# Fitting an antibody to a charged helical surface

An exposed phenylalanine and a leucine set among acids, bases and amides pose an awkward chemical problem. A binder has to cover the nonpolar surface while compensating each polar group for the water it displaces. This site belongs to an XRE family transcriptional regulator from an unclassified Clostridium, possibly just one domain of it, and the binder is an antibody Fv. All structures and changes in binding described here are predictions, with no measurement behind them.

Target sequence: MNESIIKKQVGARIKKYRQINKFTQFKLGELIDINQRQIALIESGKSYPSLSTLLKMTEVFKCNLSDLFADDLQLDEMQLKQKLKDMIENVDYENCKRLYGVIKNFINI

Starting design: VH: EVQLVESGAEVKKPGASVKVSCKASGYTFTKSEMHWVRQAPGQRLEWMGWINPDSGYAKYSQKFQDRVTITRDTSASTAYMELSSLRSEDTAIYYCARGGYYDDDDDDDDRITAVAYWGQGTLVTVSS VL: QSALTQPASVSGSPGQSITISCTGTSSNIGGYDFVSWFQQHPGKAPKLMLYDVSKRASGVSSRFSGSKSGNTASLTISGLQAEDEADYYCSSEDDKGIVVFGGGTKLTVL

A model of the two together, with the target as the first chain:
């Protein structure tokens, strides 16, 4: 197991969740009481986030700790498509209608 | 060119307050934290706090947190430090200094993350 | 928040090398690489020399180098010159944005 690779993977996940939430690094730092410089180092994979920092991030991102360690940013197109298909398999009819509408608008074809 | 220009020297009596200004130019004011650091004559540098000029969020030294307030006016690109309940030991030069520049989507491998640009200093004298 | 510990003074002759130490705790210097060094000549504002332990600020001579071991950071100045005579301060920042300065070291070039 290569620590450098794992640090970069976790950092990339944190950056992705921050961007999805439309937070600046400085705003995220204010929310979890971590200076912006440390957040930049964590996101670039140059520093390890503490468990306490990770837990605060999960609260702010409204995600699970496991979501920050997931490697689905490394998934190729086929793997991503398969995961999307698997997600849909357990969605009931009413939520399928809603999801269809969302996807249709997103693709905008 | 980055410049930080502080307000002029002040003479105050014990118990009063002082508010020092720091006008920034040569960079985007809201993209870098602003620090306040003081130095009594012949003494060490003491960090007082910093402010995020975009949000107004400030972090303070435990020593000063009960007496210092750091604010800013983004339209004037100016930071302020107010120290209340002045004592003679508050006689010092008060510096503003620009902290690390932050850009959310920038590759930050080579950026300077430290306090690199300092104002000229404001002498505050507290005497009875 | 205690000041970082520096020697009060150091001295050296032109051409020599000197090292200034800066000792903190595991919660600042030991835990994070946010260590900076500042040079201050009389009557002037401090000047950033090194940051992130060992990175030189723009325009700073390669005679200035920095390192860290455990809770102690070090500034080394090689090839001393008369203009290096000044006060030198270290600083550290923790992950919460709390900054602490050292007490300063007067460098005399004899």
């Amino acid at each position: 197991m290569n620590e450098s690779i794992i640090k970069k993977q976790v950092g990339a996940r944190i950056k992705k969740y921050r961007q999805i939430n439309k937070f600046t690094q400085f705003k995220l730092g204010e929310l979890i009481d971590i200076n912006q410089r440390q957040i930049a180092l964590i996101e670039s994979g140059k520093s390890y986030p503490s468990l306490s920092t990770l837990l605060k991030m999960t609260e702010v991102f409204k995600c699970n700790l496991s979501d920050l360690f997931a490697d689905d940013l490394q998934l190729d197109e086929m793997q991503l498509k398969q995961k999307l298909k698997d997600m849909i398999e357990n969605v009931d009819y009413e939520n399928c209608k809603r999801l269809y509408g969302v996807i249709k608008n997103f693709i905008n074809i | 060119e980055v410049q930080l220009v502080e307000s002029g020297a002040e003479v105050k009596k014990p118990g009063a307050s002082v508010k020092v200004s720091c006008k920034a130019s040569g960079y985007t004011f809201t993209k870098s934290e602003m620090h306040w650091v003081r130095q009594a004559p012949g003494q060490r540098l003491e960090w007082m706090g910093w402010i995020n000029p975009d949000s107004g969020y400030a972090k303070y030294s435990q020593k000063f947190q009960d007496r210092v307030t750091i604010t800013r006016d983004t339209s004037a690109s100016t930071a302020y430090m107010e120290l209340s309940s002045l004592r003679s030991e508050d006689t010092a030069i008060y510096y503003c200094a620009r902290g690390g520049y932050y850009d959310d989507d920038d590759d930050d491998d080579d950026r300077i993350t430290a306090v690199a640009y300092w104002g000229q200093g404001t002498l505050v004298t507290v005497s009875s | 928040q205690s000041a970082l510990t520096q020697p009060a003074s150091v001295s050296g002759s032109p051409g020599q090398s000197i090292t200034i130490s800066c000792t903190g705790t595991s919660s600042n210097i030991g835990g994070y690489d946010f260590v900076s060094w500042f040079q201050q000549h009389p009557g002037k504002a401090p000047k950033l020399m090194l940051y992130d332990v060992s990175k030189r600020a723009s325009g700073v001579s390669s005679r200035f180098s920095g390192s860290k071991s455990g809770n102690t950071a070090s500034l080394t100045i090689s090839g001393l010159q008369a203009e290096d005579e000044a006060d030198y301060y270290c600083s550290s920042e923790d992950d919460k944005g709390i900054v602490v300065f050292g007490g300063g070291t007067k460098l005399t070039v004899l």

Numbering is sequential along each chain, rather than following an antibody scheme. Initially, the heavy chain covers target F26 and E30 and reaches R18 and K46, while the light chain lies along target D33 to L41. Each round modifies the baseline, the best design so far.

## Round 1: light-chain D95N

Light-chain D95, in CDR-L3, packs against target I34 and Q38 and shares a backbone hydrogen bond with N35. With asparagine, the model finds binding about as likely, and the baseline stands. The backbone bond survives while the packing goes, suggesting that the charge here is dispensable.

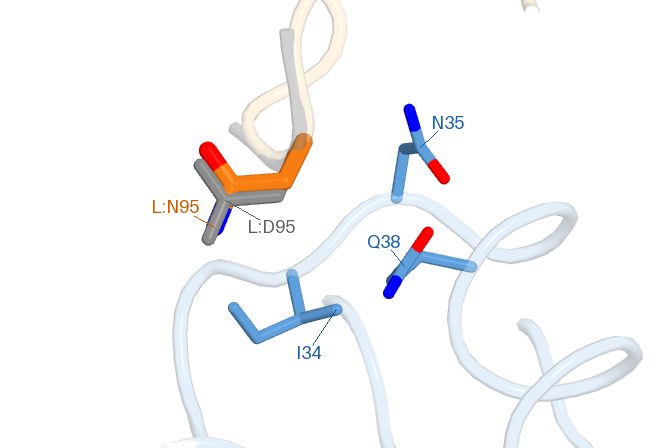
Light-chain D95N beside target I34, N35 and Q38, with the old side chain gray, the new one orange and target residues blue. Throughout, dashed lines are the polar contacts of just the one model drawn; the discussion ignores those that don't recur across predictions.

## Round 2: heavy-chain D104T/D108G and light-chain G97F

In CDR-H3, D104 forms a salt bridge with target R18, packs on T24 and hydrogen-bonds to the Q25 backbone. Heavy-chain D108 has no steady contact, and light-chain G97 grazes target N35. By the model, this variant is far less likely to bind, and it is dropped. No reliable pose emerges. Losing the R18 bridge is a plausible cause, though adding or removing glycine could also disturb either loop.

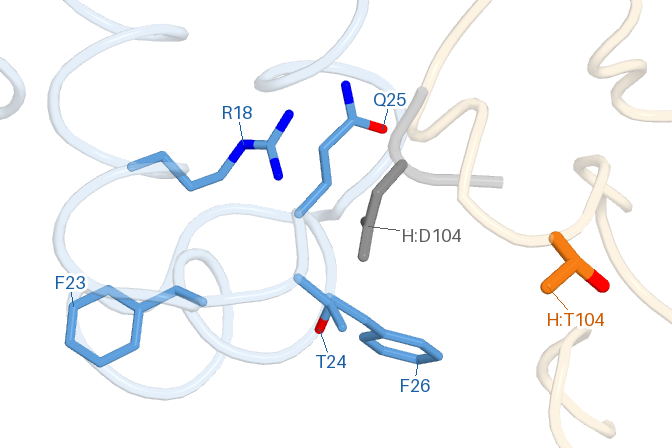
Heavy-chain D104T, overlaid on the earlier pose, near target R18, T24 and Q25.

## Round 3: heavy-chain N52Q/S55H

Both CDR-H2 residues hydrogen-bond to target E30, and N52 also lies against F26. The predicted likelihood of binding falls sharply, so the baseline stays. The model cannot place the variant confidently; perhaps this turn lacks room for longer side chains.

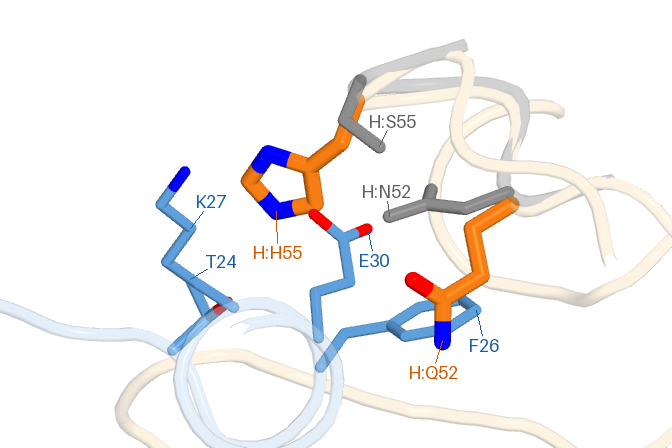
Heavy-chain N52Q/S55H, overlaid on the earlier pose, near target F26 and E30.

## Round 4: heavy-chain E33L

Heavy-chain E33, in CDR-H1, only brushes target F26. Leucine makes the design more likely to bind, by the model, and enters the baseline. It packs on F26, probably helping because a hydrocarbon is cheaper than a carboxylate to bury against that ring. Elsewhere, heavy-chain R111 gains a hydrogen bond to target Q36, while light-chain F34 and D95 lose packing on target Q38 and I34, respectively.

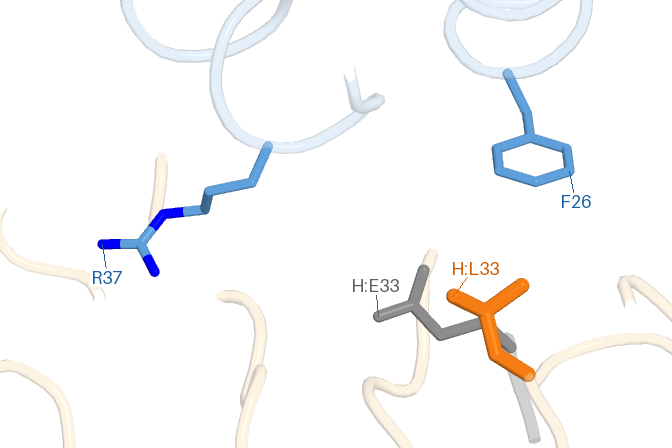
Heavy-chain E33L with target F26 and R37.

## Round 5: light-chain F34W/D95I

Light-chain F34, in CDR-L1, now rests on target R37 and L41, while D95 touches Q38 and holds its backbone bond to N35. The model rates the pair more likely to bind, and both carry forward. Tryptophan spans target N35, R37, Q38 and L41; isoleucine keeps the backbone bond and packs on I34 and Q38. Broader nonpolar coverage may explain the gain, but neither substitution can take sole credit. Heavy-chain R111 loses its new bond, and light-chain K96 moves clear of the like-charged target K56.

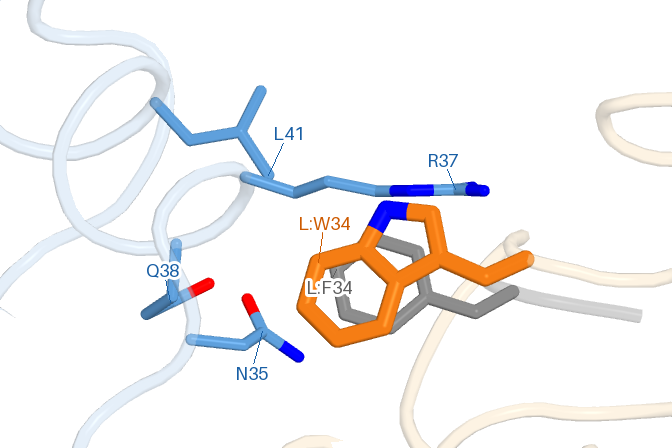
Light-chain F34W with target N35, R37, Q38 and L41.

## Round 6: heavy-chain Y57R and light-chain W34E/K96F

Heavy-chain Y57 packs on target E30, light-chain W34 covers the patch around R37, and light-chain K96 pairs with target D33. Binding becomes far less likely in the model, and the set is discarded. There is no dependable pose. Although the new charges look complementary to target E30 and R37, they presumably cannot repay the removal of two contacting rings and a salt bridge.

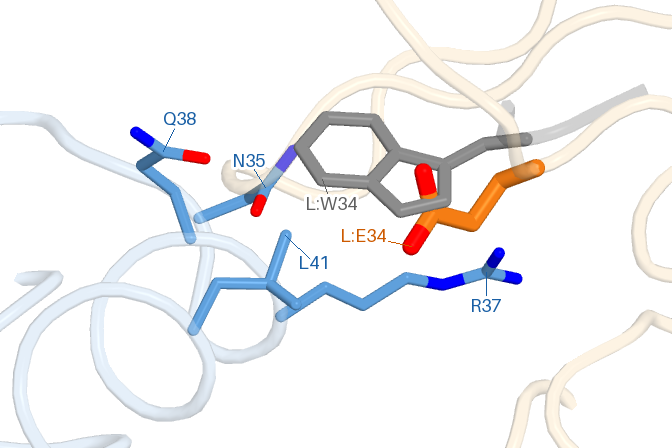
Light-chain W34E, overlaid on the earlier pose, near target N35, R37, Q38 and L41.

## Round 7: heavy-chain S55Q/Y57N

Heavy-chain S55 hydrogen-bonds to target E30, and Y57 packs against it. This pair is much less likely to bind, by the model, leaving the baseline unchanged. Q55 now touches target F26, and N57 takes over hydrogen bonding to E30. The contacts alone hardly explain so large a drop, though the lost ring may contribute.

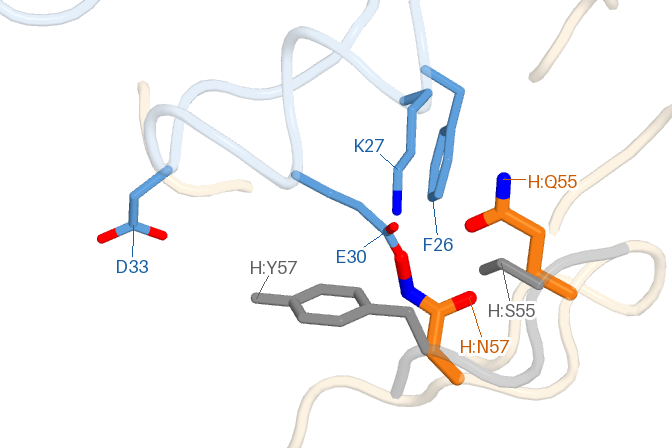
Heavy-chain S55Q/Y57N with target F26 and E30.

## Round 8: heavy-chain D109W and light-chain W34T

Heavy-chain D109 forms a salt bridge with target K46; light-chain W34 covers N35, R37, Q38 and L41. The model judges the variant far less likely to bind, and it is set aside. Both new side chains touch only target R37. Light-chain Y32 and D33 pick up contacts with target Q38 and R37, apparently too little to replace the bridge and the broad ring.

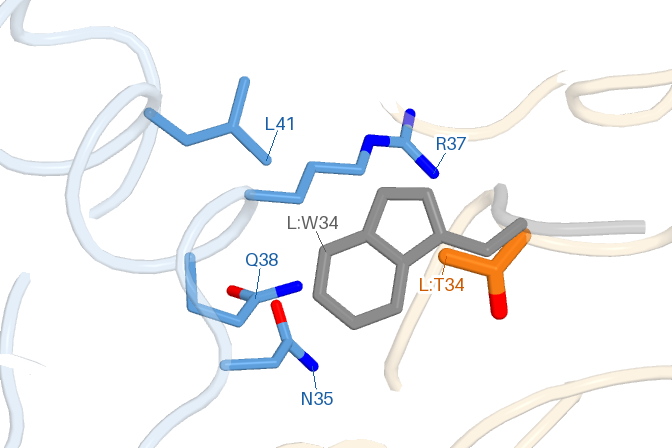
Light-chain W34T with target N35, R37, Q38 and L41.

## Round 9: light-chain E93W

Light-chain E93 hydrogen-bonds to target N35 and forms a salt bridge with R37. Tryptophan leaves the design less likely to bind, by the model, so glutamate stays. W93 finds no steady contact, and light-chain K55 ends up near target R37, like charge against like. The position seems to need a polar partner more than bulk.

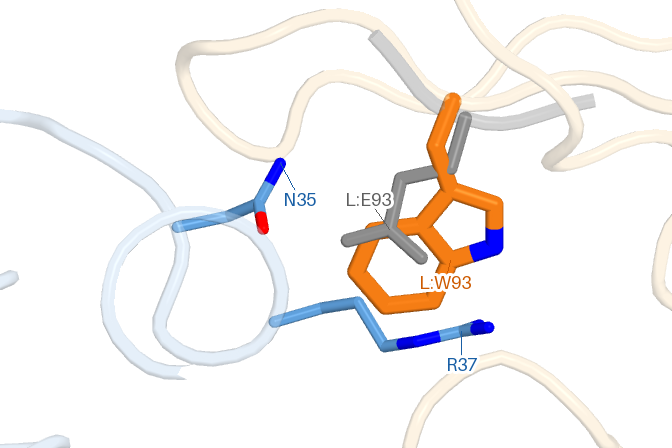
Light-chain E93W with target N35 and R37.

## Round 10: heavy-chain N52Y/K59N/D108E

Heavy-chain N52 hydrogen-bonds to target E30, K59 pairs with D33, and D108 skims K46. Modelled binding is much less likely, and none of these is kept. Without a trustworthy pose, crowding at position 52 and loss of the D33 bridge remain suspects that cannot be separated.

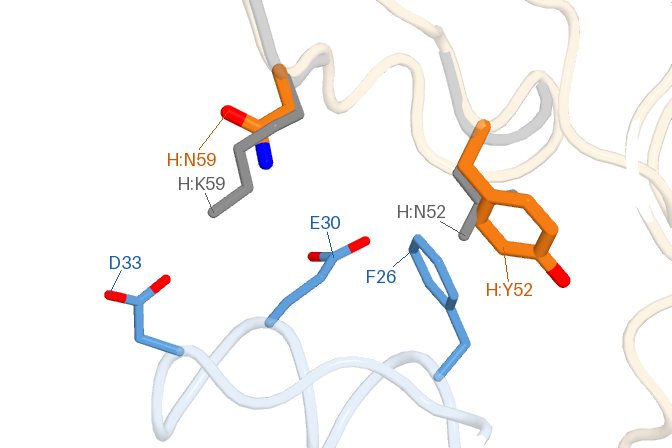
Heavy-chain N52Y/K59N with target F26, E30 and D33.

## Round 11: light-chain Y32F/W34F

Light-chain Y32 barely reaches target Q38, beside the patch under W34. The model sees little change in the likelihood of binding, and the baseline holds. F34 covers only target R37 and L41, but F32 now packs on Q38. Light-chain E93 loses its bond to target N35, while heavy-chain D104 gains packing on Q25. Two phenyl rings may share the work of one tryptophan.

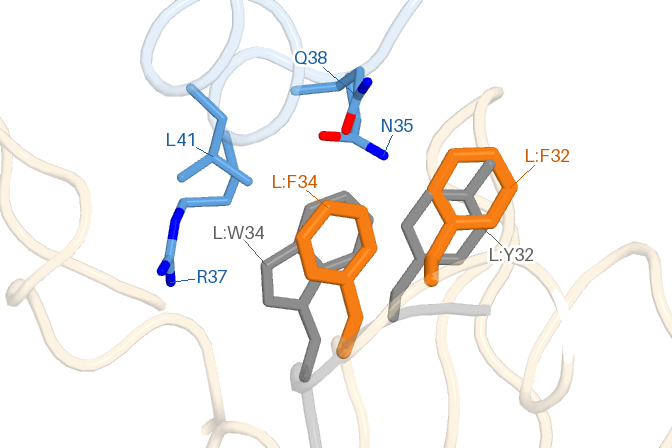
Light-chain Y32F/W34F with target N35, R37, Q38 and L41.

## Round 12: heavy-chain D108S and light-chain D52L

Heavy-chain D108 makes glancing contact with target K46, and light-chain D52, in CDR-L2, forms a salt bridge with R37 in this baseline. The variant is less likely to bind, by the model, and both aspartates remain. Neither replacement holds a steady contact. The lost R37 bridge is the likelier cause, although it is not tested alone.

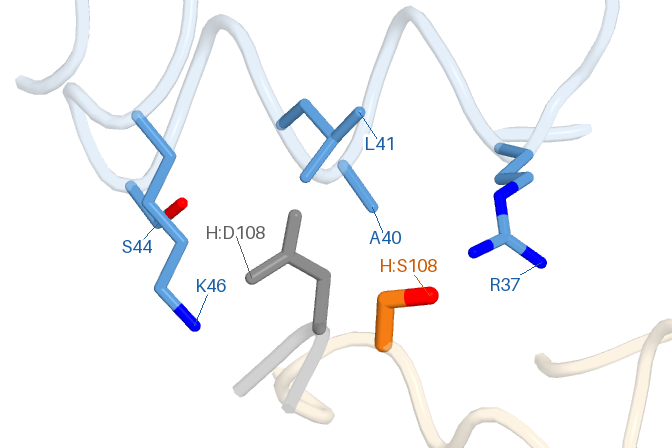
Heavy-chain D108S near target R37, S44 and K46.

## Round 13: heavy-chain S55R and light-chain Y32R

Heavy-chain S55 bonds to target E30, while light-chain Y32 sits at the edge of Q38. With two arginines, the predicted chance of binding drops steeply, and the baseline is retained. No convincing pose forms. Position 55 may again be crowded, or the light-chain arginine may repel target R37.

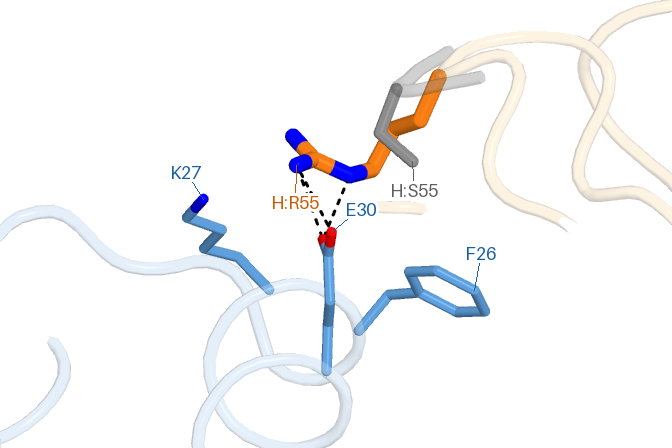
Heavy-chain S55R with target F26, K27 and E30.

## Round 14: heavy-chain Y102I/D105K/I112W

In CDR-H3, Y102 packs on target F26 and Q36, D105 has no steady partner, and I112 grazes R37. Together, the substitutions make the design far more likely to bind, by the model, and become the baseline. I102 stays on target F26 and adds a backbone hydrogen bond to Q36, K105 makes one to Q25, and W112 covers Q36, R37 and A40.

Heavy-chain D103, D104 and D107 also gain contacts, with target Q36, Q25 and A40 respectively, while S55 loses its bond to E30. The whole loop appears to seat more closely, so the credit belongs to the set.

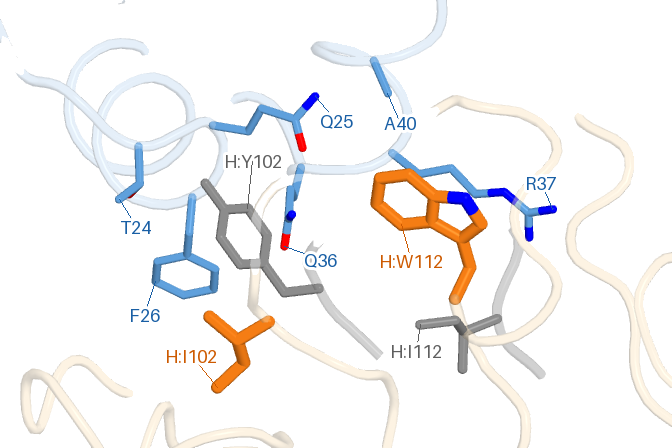
Heavy-chain Y102I/I112W with target Q25, F26, Q36, R37 and A40.

## The resulting design

The best design combines heavy-chain E33L/Y102I/D105K/I112W with light-chain F34W/D95I. By the model, it is far more likely to bind than the start, and its interface is predicted with confidence.

Final design: VH: EVQLVESGAEVKKPGASVKVSCKASGYTFTKSLMHWVRQAPGQRLEWMGWINPDSGYAKYSQKFQDRVTITRDTSASTAYMELSSLRSEDTAIYYCARGGYIDDKDDDDDRWTAVAYWGQGTLVTVSS VL: QSALTQPASVSGSPGQSITISCTGTSSNIGGYDWVSWFQQHPGKAPKLMLYDVSKRASGVSSRFSGSKSGNTASLTISGLQAEDEADYYCSSEDIKGIVVFGGGTKLTVL

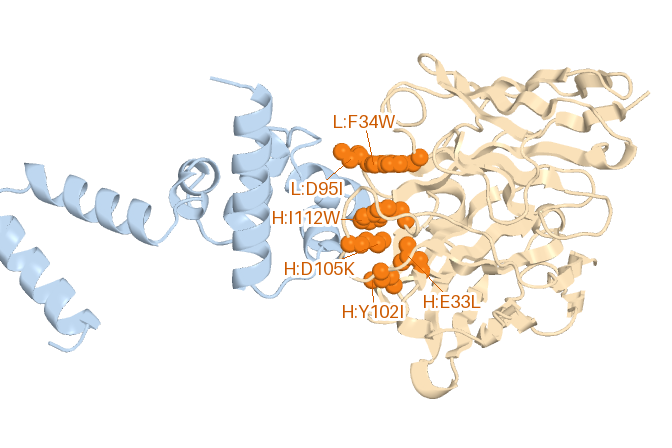
The final complex, with the target pale blue, the binder pale orange and side chains that differ from the start as orange spheres.

## What this target wants

The predictions favor nonpolar enclosure of target F26, supplied by heavy-chain L33, W50, Y57 and I102. Around target R37, they favor broad rings at heavy-chain 112 and light-chain 34, with light-chain I95 against target I34 and Q38. Backbone hydrogen bonds from CDR-H3 to target Q25 and Q36, and from CDR-L3 to N35, accompany this packing.

The favored design also matches the surrounding charges. Heavy-chain D104 and D107 meet target R18 and K46, light-chain D52 meets R37, and heavy-chain K59 and light-chain K96 both meet D33. Light-chain E93 hydrogen-bonds to target N35, a polar role that tryptophan does not fill.

The predictions argue against removing these charged partners, putting small or acidic residues at light-chain 34, and enlarging heavy-chain 52 or 55. Most of those warnings come from combined substitutions, so they are less certain for any single position.